# Recognizing a mixed surface on FliW

A surface that mixes hydrocarbon, charge and exposed backbone poses a problem of fit: a partner must cover the greasy parts without stranding polar groups away from water. The target here was such a site on the flagellar assembly factor FliW from Microbacteriaceae, and the binder was an antibody Fv. All structures and binding effects described here were predicted by computation, and none was measured.

Target sequence: MNLTFIAPPPGFDPHTVFDLTTVEGAAGLYTLEDVDGADLRLFLVAPQLFVPDYSPELTTEHFAPLGAADASDVDVFVVASIEDGAPVVNLLAPILVNPSTLSATQVILDEKDWPLRAELIRPAA

Starting Fv: VH: EVQLQQSGPELVKPGASVKMSCKASGYTFDVFPTHWVKQKPGQGLEWIGYIYPEEGEIKYNEKFKGKATLTSDKSSSTAYMELSSLASEDSAVYYCARGYGFFGIDYWGQGTLVTVSA VL: NIMMTQSPSSLAVSAGEKVTMSCKSSQSVESEHFGLNFLAWYQQKPGQSPKLLIYWAKTRDSGVPDRFTGSGSGTDFTLTISSVQAEDLAVYYCHQTVSGSTFGGGTKLEIK

Computed backbone of the complex, before any changes:
């Protein structure tokens, strides 16, 4: 999926066009890579299965710049990195994607104290 | 309480087919792949494949293409595996198990014993 | 296809002893550029289904005792039991999911 960010993601200035692709063998993990070969990439996690308690409240200010009329029109991803061999995710600053417009943005949530660094733990049944 | 309840043991003749079931409970069946694993008596584990009902995706270990056929029924939260053209080397316990993305396989059924006897 | 080789095939130890077992893959099980090892360890007690012990090479699953430790990266992995208990009698399997799915041949642990 080829995405245009409404502004460069932090650390990726001036790049706004990225390719979002699944990671083979790792359902729920994605790469976000710069399309012009700058070796710029992020790893994203789809949080609905992997962080089941994550329920960000999105506002019109978050999703309207993406051409979305409602929060349910955008997909939510969280940036992941590896710490001590395990994924750590940023729940405070999700990446929003409108799959209809192929636009994206990273927003900072301010309604709850979502952590900047959350360890992923397999949810107990 | 995630559970995978498998169908009972099967005694079958060479050349026949068998279809076994794996009923899921305690989770949303459609959004998790169901894996199938073979274990011959006193031997190790061998991955057969998975079925992912939400995506409609099925993947097989090349060794089991043509031997195993995976299907599912979303309304009953049940995965199925059919084994065809049974031979003595197909005698094993067959497990179903839940895949959980990049966490890997987390919950296993109790296994279905298949015995192929002339 | 990624081959997974475990050693030793079996071992016997007294309760309270430290045990290590090896799992080696024919290719890296580390995700490209992310650095996550798609390597799990399973415990299978006699007559039972396998049980997940460790995922991502080093992360213990919930309820797994601290005496179980996973280590390694890339192609070389180790499961260590720091003080073996009688209930640890089992076969231990490593498992990769970076490309398809492959189990190792298992290490059988006996307690004497």

Binder residues carry H: or L: for the heavy or light chain, numbered sequentially along each; unprefixed residues belong to FliW. Each candidate was compared with its parent, the best design up to that point.

## 1. H:G101D

H:Gly101, in CDR-H3, only grazed Ala27 and Phe50. The predicted consequence of H:G101D was greatly weakened binding. The pose shifted, leaving the aspartate near Glu24 and Gly25, while H:Tyr100 lost its hydrogen bond to the Leu49 backbone and its packing on Leu49 and Arg122. This spot probably had little room for a side chain, particularly a charged one.

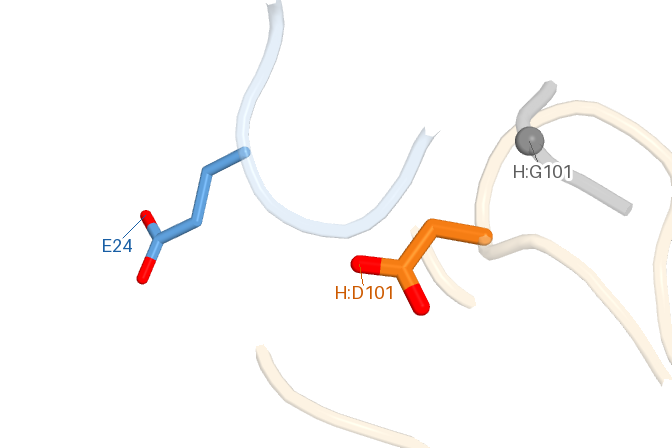
H:G101D near Glu24, with the old binder laid onto the new pose, the old side chain gray, the new one orange and target residues blue. These views use one predicted model apiece and draw its polar contacts as dashes; only those that persist from model to model count as bonds in the text.

## 2. H:D106Y

H:Asp106, in CDR-H3, lay against Arg122 and formed a salt bridge with it. For H:D106Y, the computed verdict was strongly unfavorable. The complex could not be modelled reliably, so the new contacts were unknown. Replacing the arginine's counter-charge with a bulky neutral ring was a plausible cause.

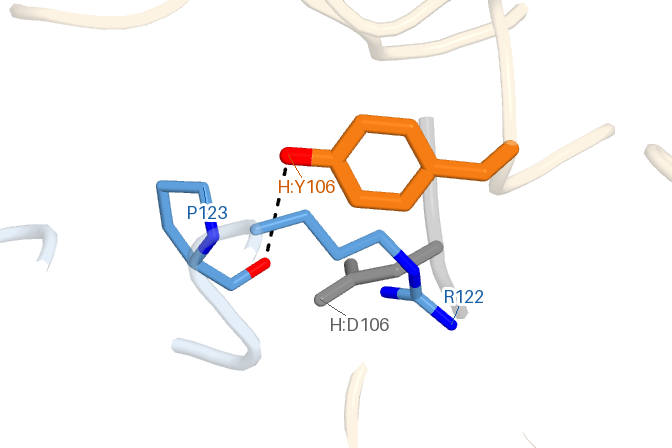
H:D106Y with Arg122 and Pro123.

## 3. L:H33G

L:His33, in CDR-L1, hydrogen-bonded to Arg41 and rested on Arg41 and Phe43. In predicted binding, the L:H33G variant was improved, and it became the parent. Glycine scarcely reached either residue. The histidine's contacts may have cost more in crowding or loop strain than they returned.

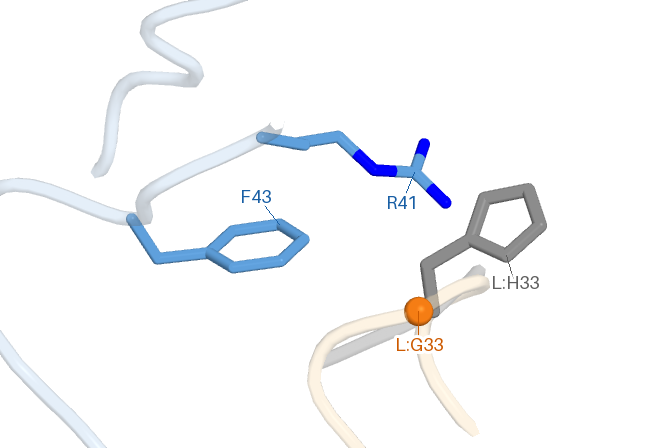
L:H33G with Arg41 and Phe43.

## 4. H:F102I and L:F38Y

H:Phe102, in CDR-H3, contacted Ala26, Gly28, Leu29, Val45, Phe50 and Leu120, and made a backbone hydrogen bond with Ala27. L:Phe38, in CDR-L1, touched Ala26. Together, the swaps were predicted to weaken the interaction. The tyrosine still met Ala26, but the isoleucine kept only Leu29 and Phe50. Poorer filling of this apolar pocket was a likely factor, although neither swap was tested alone.

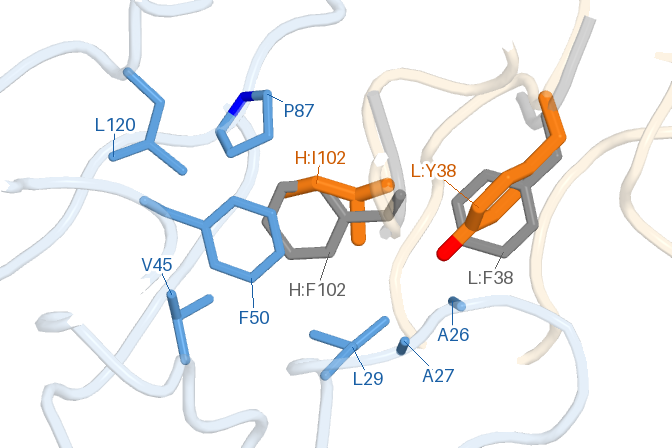
H:F102I and L:F38Y with Ala26, Leu29, Val45, Phe50 and Leu120.

## 5. H:Y52F

H:Tyr52, in CDR-H2, had no consistent contact with FliW. Computationally, the H:Y52F candidate bound comparably to the parent and was not retained. Phenylalanine made no lasting contact either, suggesting that the hydroxyl contributed little. Elsewhere, H:Tyr107 lost a hydrogen bond to the Ala125 backbone without evident cost.

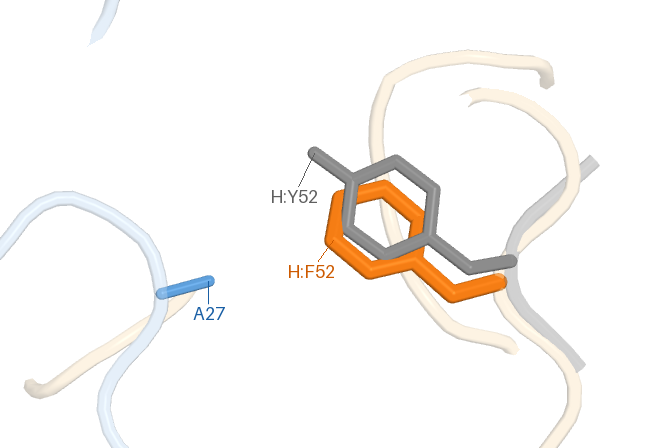
H:Y52F with Ala27.

## 6. L:W56M

L:Trp56, in CDR-L2, covered Ala86 and Pro87. The modelled consequence of L:W56M was much weaker binding. Methionine reached only Pro87, and H:Phe102 lost touch with Ala26; new contacts elsewhere did not compensate. A flexible chain was probably a poor substitute for the broad, rigid indole over this stretch of strand.

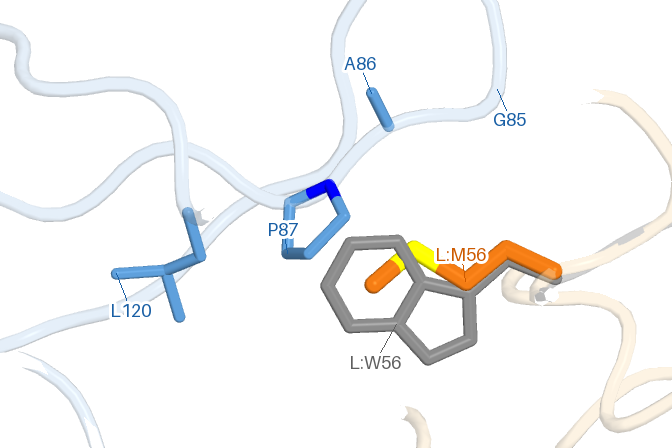
L:W56M with Gly85, Ala86, Pro87 and Leu120.

## 7. H:F102Y and L:L36Q

H:Phe102 occupied the apolar pocket, while L:Leu36, in CDR-L1, leaned on Ile82 and Pro87. The predicted verdict on this pair was strongly unfavorable, and no dependable pose emerged. Both swaps put polar groups where hydrocarbon had met hydrocarbon, which could carry a desolvation penalty, but their shares could not be separated.

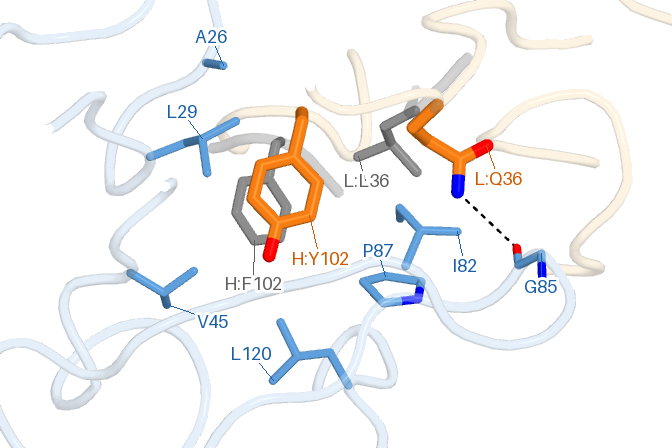
H:F102Y and L:L36Q with Leu29, Val45, Ile82, Pro87 and Leu120.

## 8. H:V31D

H:Val31, in CDR-H1, brushed Leu49. Predicted binding of the H:V31D variant was essentially unchanged, and the parent stood. The aspartate settled against Leu49, presumably at a rim position where its charge could stay hydrated.

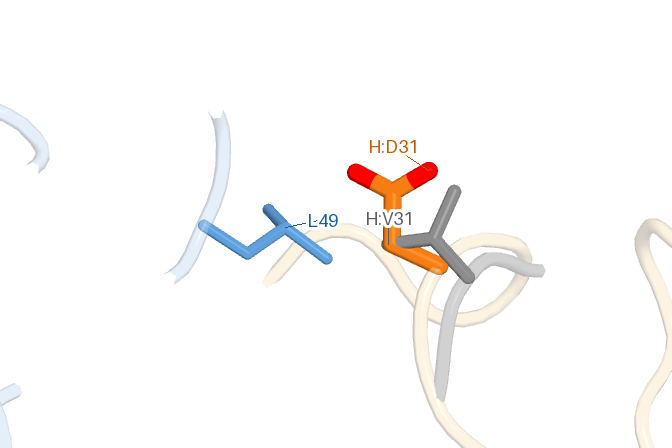
H:V31D with Leu49.

## 9. H:F102P

This swap changed only H:Phe102, with its pocket contacts and backbone bond to Ala27. H:F102P was predicted to weaken the interaction. Proline touched Phe50 alone, and the hydrogen bond disappeared. Like isoleucine, it probably left too much of the pocket empty, and it also restricts the backbone.

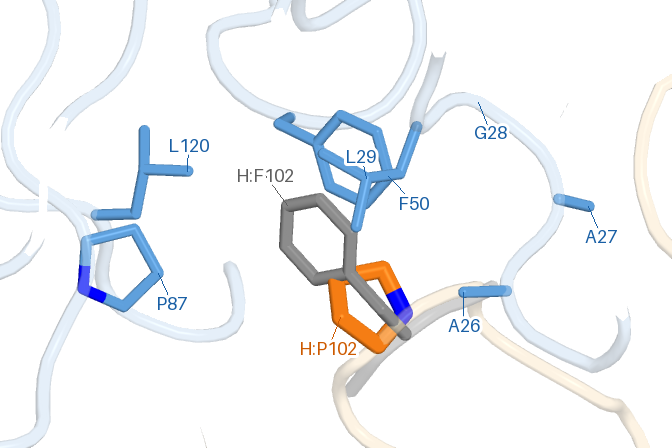
H:F102P with Ala26, Ala27, Leu29, Phe50 and Leu120.

## 10. L:G35P

L:Gly35, in CDR-L1, made glancing contact with Ile82. Computationally, the L:G35P candidate bound less well than the parent. Proline packed against Ile82, so the contacts did not explain the decline. The loop may have needed a backbone shape that glycine allows and proline forbids.

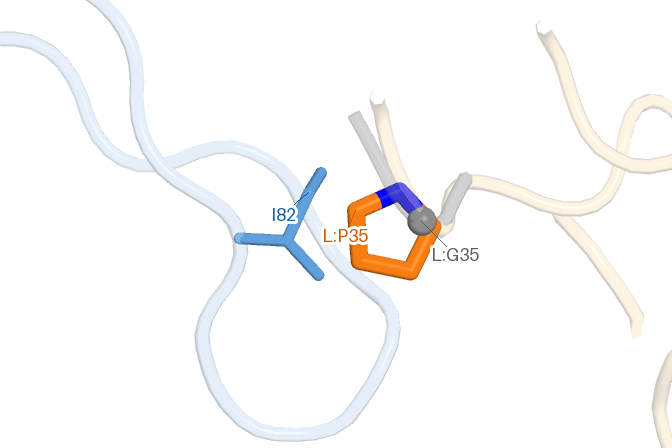
L:G35P with Ile82.

## 11. L:G33E

L:Gly33, introduced earlier, lay just within reach of Arg41 and Phe43. The predicted consequence of L:G33E was sharply weakened binding. Glutamate rested on Arg41 without forming a salt bridge, while L:Phe34 lost Ser81, and both L:Phe38 and H:Phe102 lost Ala26. With histidine also inferior to glycine, small size or backbone freedom seemed to matter more here than a partner for the arginine.

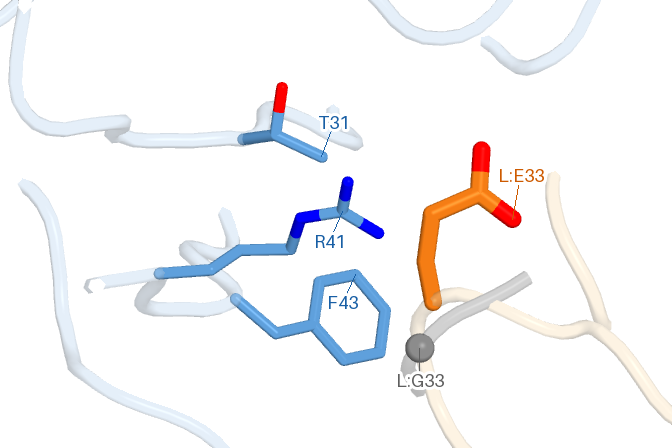
L:G33E with Thr31, Arg41 and Phe43.

## 12. H:F32Q and H:P33Y

In CDR-H1, H:Phe32 lay against Leu49, and H:Pro33 had no stable target contact. The computed verdict on the two swaps was favorable, and both passed into the new parent.

Glutamine barely reached Leu49, but the tyrosine packed on Gly25 and Ala27 and hydrogen-bonded to the backbone of Gly25, Ala26 and Ala27. H:Tyr50 and H:Tyr52 also engaged this loop, while a few contacts elsewhere lapsed. Such small target residues leave their backbone accessible, which may explain the gain, although neither swap was isolated.

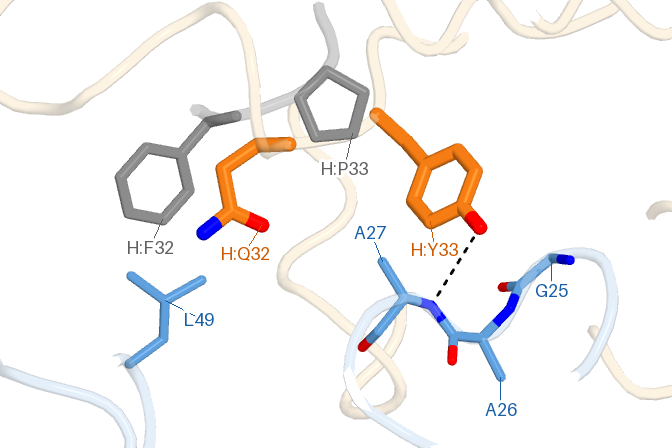
H:F32Q and H:P33Y with Gly25, Ala26, Ala27 and Leu49.

## 13. H:D30T

H:Asp30, in CDR-H1, made no regular contact with the target. In modelled binding, the H:D30T variant was about level with the parent and was not kept. Threonine also stayed clear of FliW, which probably made the lost charge unimportant.

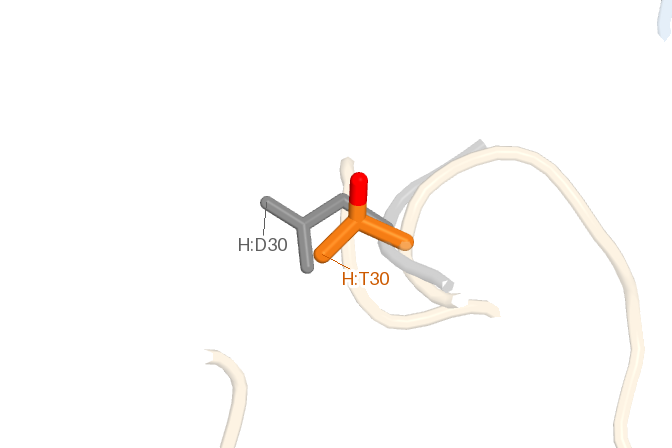
H:D30T, with no target residue close enough to draw.

## 14. H:E57R

H:Glu57, in CDR-H2, sat close to the like charge of Glu24. H:E57R was predicted to weaken the interaction. Arginine found no lasting partner, H:Tyr50 left Gly25, and H:Tyr33 lost its hydrogen bonds to Ala26 and Ala27. The reason was uncertain, but the added positive charge may have suited poorly a region where H:Lys59 already paired with Glu24.

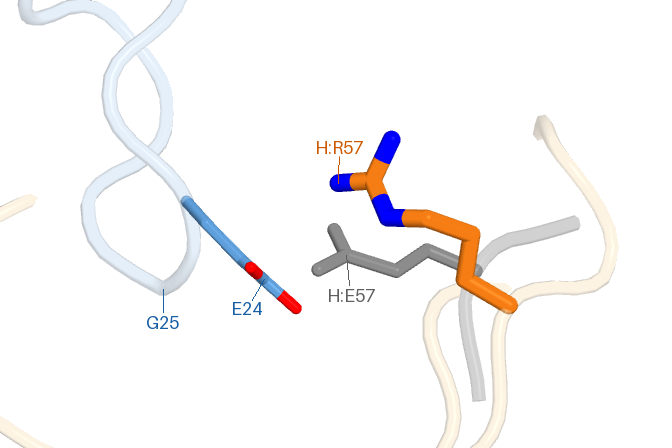
H:E57R with Glu24 and Gly25.

## 15. H:E57Y

Here the same H:Glu57, still facing Glu24, was exchanged for a neutral ring. Computationally, the H:E57Y candidate bound about as well as the parent, which stayed in place. The tyrosine packed on Glu24 and hydrogen-bonded to it, and H:Tyr50 gained a bond to Glu24 too. H:Tyr33 again lost its bonds to Ala26 and Ala27, so gains and losses may have cancelled.

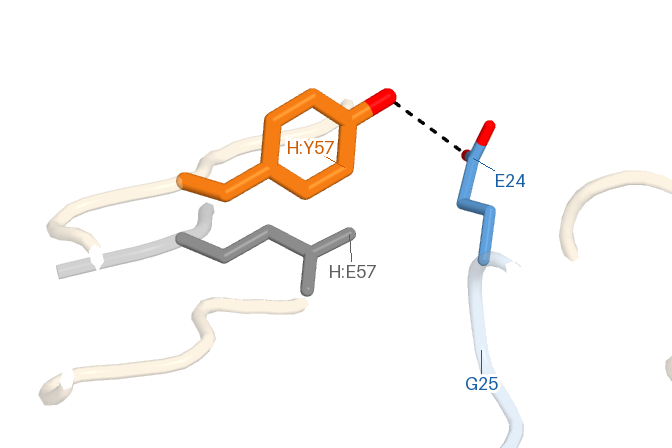
H:E57Y with Glu24 and Gly25.

## 16. H:G99L

H:Gly99, in CDR-H3, had no persistent contact with FliW. The predicted consequence of H:G99L was stronger binding, and this candidate became the parent. Leucine only skimmed Gly25, but H:Gly101 gained a backbone hydrogen bond with Ala27. H:Tyr33 gained packing on Ala26 while giving up its bonds to Ala26 and Ala27. The benefit was probably indirect, with leucine bracing CDR-H3 against the target loop.

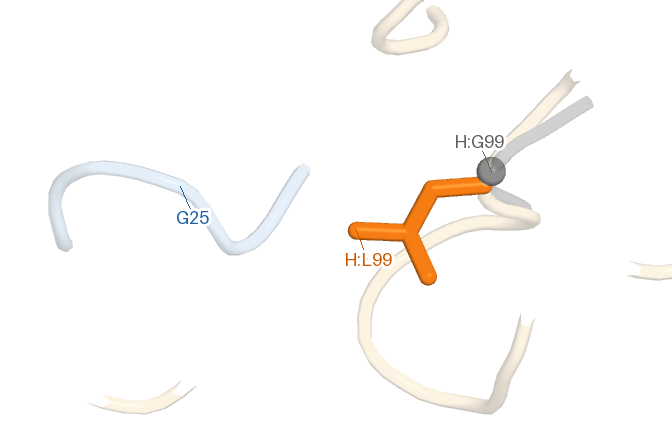
H:G99L with Gly25.

## 17. H:Y107N

H:Tyr107, at the end of CDR-H3, rested on Ala125. The computed verdict on H:Y107N was neutral, and the swap was not adopted. Asparagine lost that contact, while L:Ser62 picked up Ala124. Packing on the last residue of the target chain apparently counted for little.

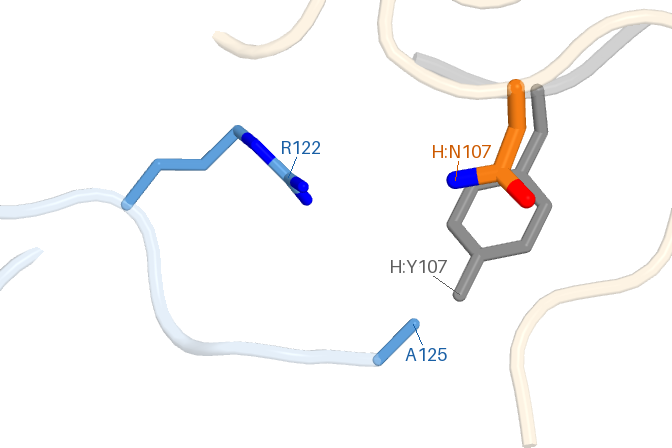
H:Y107N with Arg122 and Ala125.

## What the site favored

The best design overall was candidate 16, carrying L:H33G, H:F32Q, H:P33Y and H:G99L. It had a confidently modelled interface and was predicted to bind far better than the starting Fv.

Final Fv: VH: EVQLQQSGPELVKPGASVKMSCKASGYTFDVQYTHWVKQKPGQGLEWIGYIYPEEGEIKYNEKFKGKATLTSDKSSSTAYMELSSLASEDSAVYYCARLYGFFGIDYWGQGTLVTVSA VL: NIMMTQSPSSLAVSAGEKVTMSCKSSQSVESEGFGLNFLAWYQQKPGQSPKLLIYWAKTRDSGVPDRFTGSGSGTDFTLTISSVQAEDLAVYYCHQTVSGSTFGGGTKLEIK

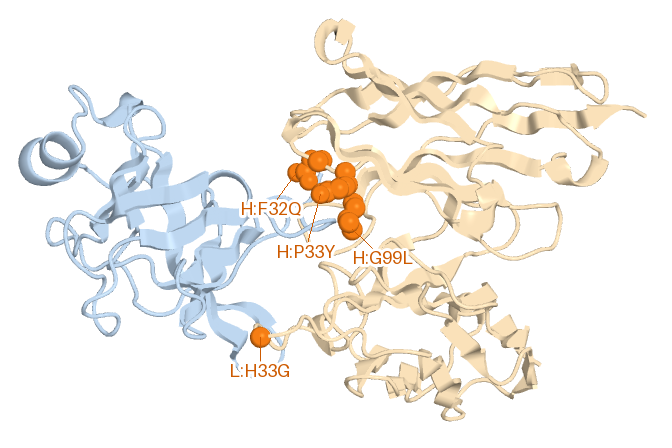
The final complex, with FliW pale blue, the binder pale orange and side chains that differ from the start as orange spheres.

The predictions favored an aromatic core: H:Phe102 in the pocket lined by Leu29, Val45, Phe50 and Leu120, and the broad ring of L:Trp56 over Ala86 and Pro87. H:Tyr100, H:Phe103 and L:Phe34 also made extensive apolar contacts, though they were never varied. At the edge, the predictions favored the acidic H:Asp106 against Arg122, which L:Asp61 also engaged.

Along the Gly25–Ala27 loop, the preferred arrangement had H:Tyr33, introduced together with H:Gln32, and H:Gly101 bonding to the backbone, with leucine at H:99. Glycine was the best residue tried at H:101, L:33 and L:35, whereas H:30, H:31, H:52 and H:107 tolerated the swaps they received.

The predictions argued against shrinking the core rings, against polar groups at H:102 and L:36 together, and against side chains at those glycine positions. They also discouraged adding a charge merely because its opposite lay nearby, as at L:33 and H:57.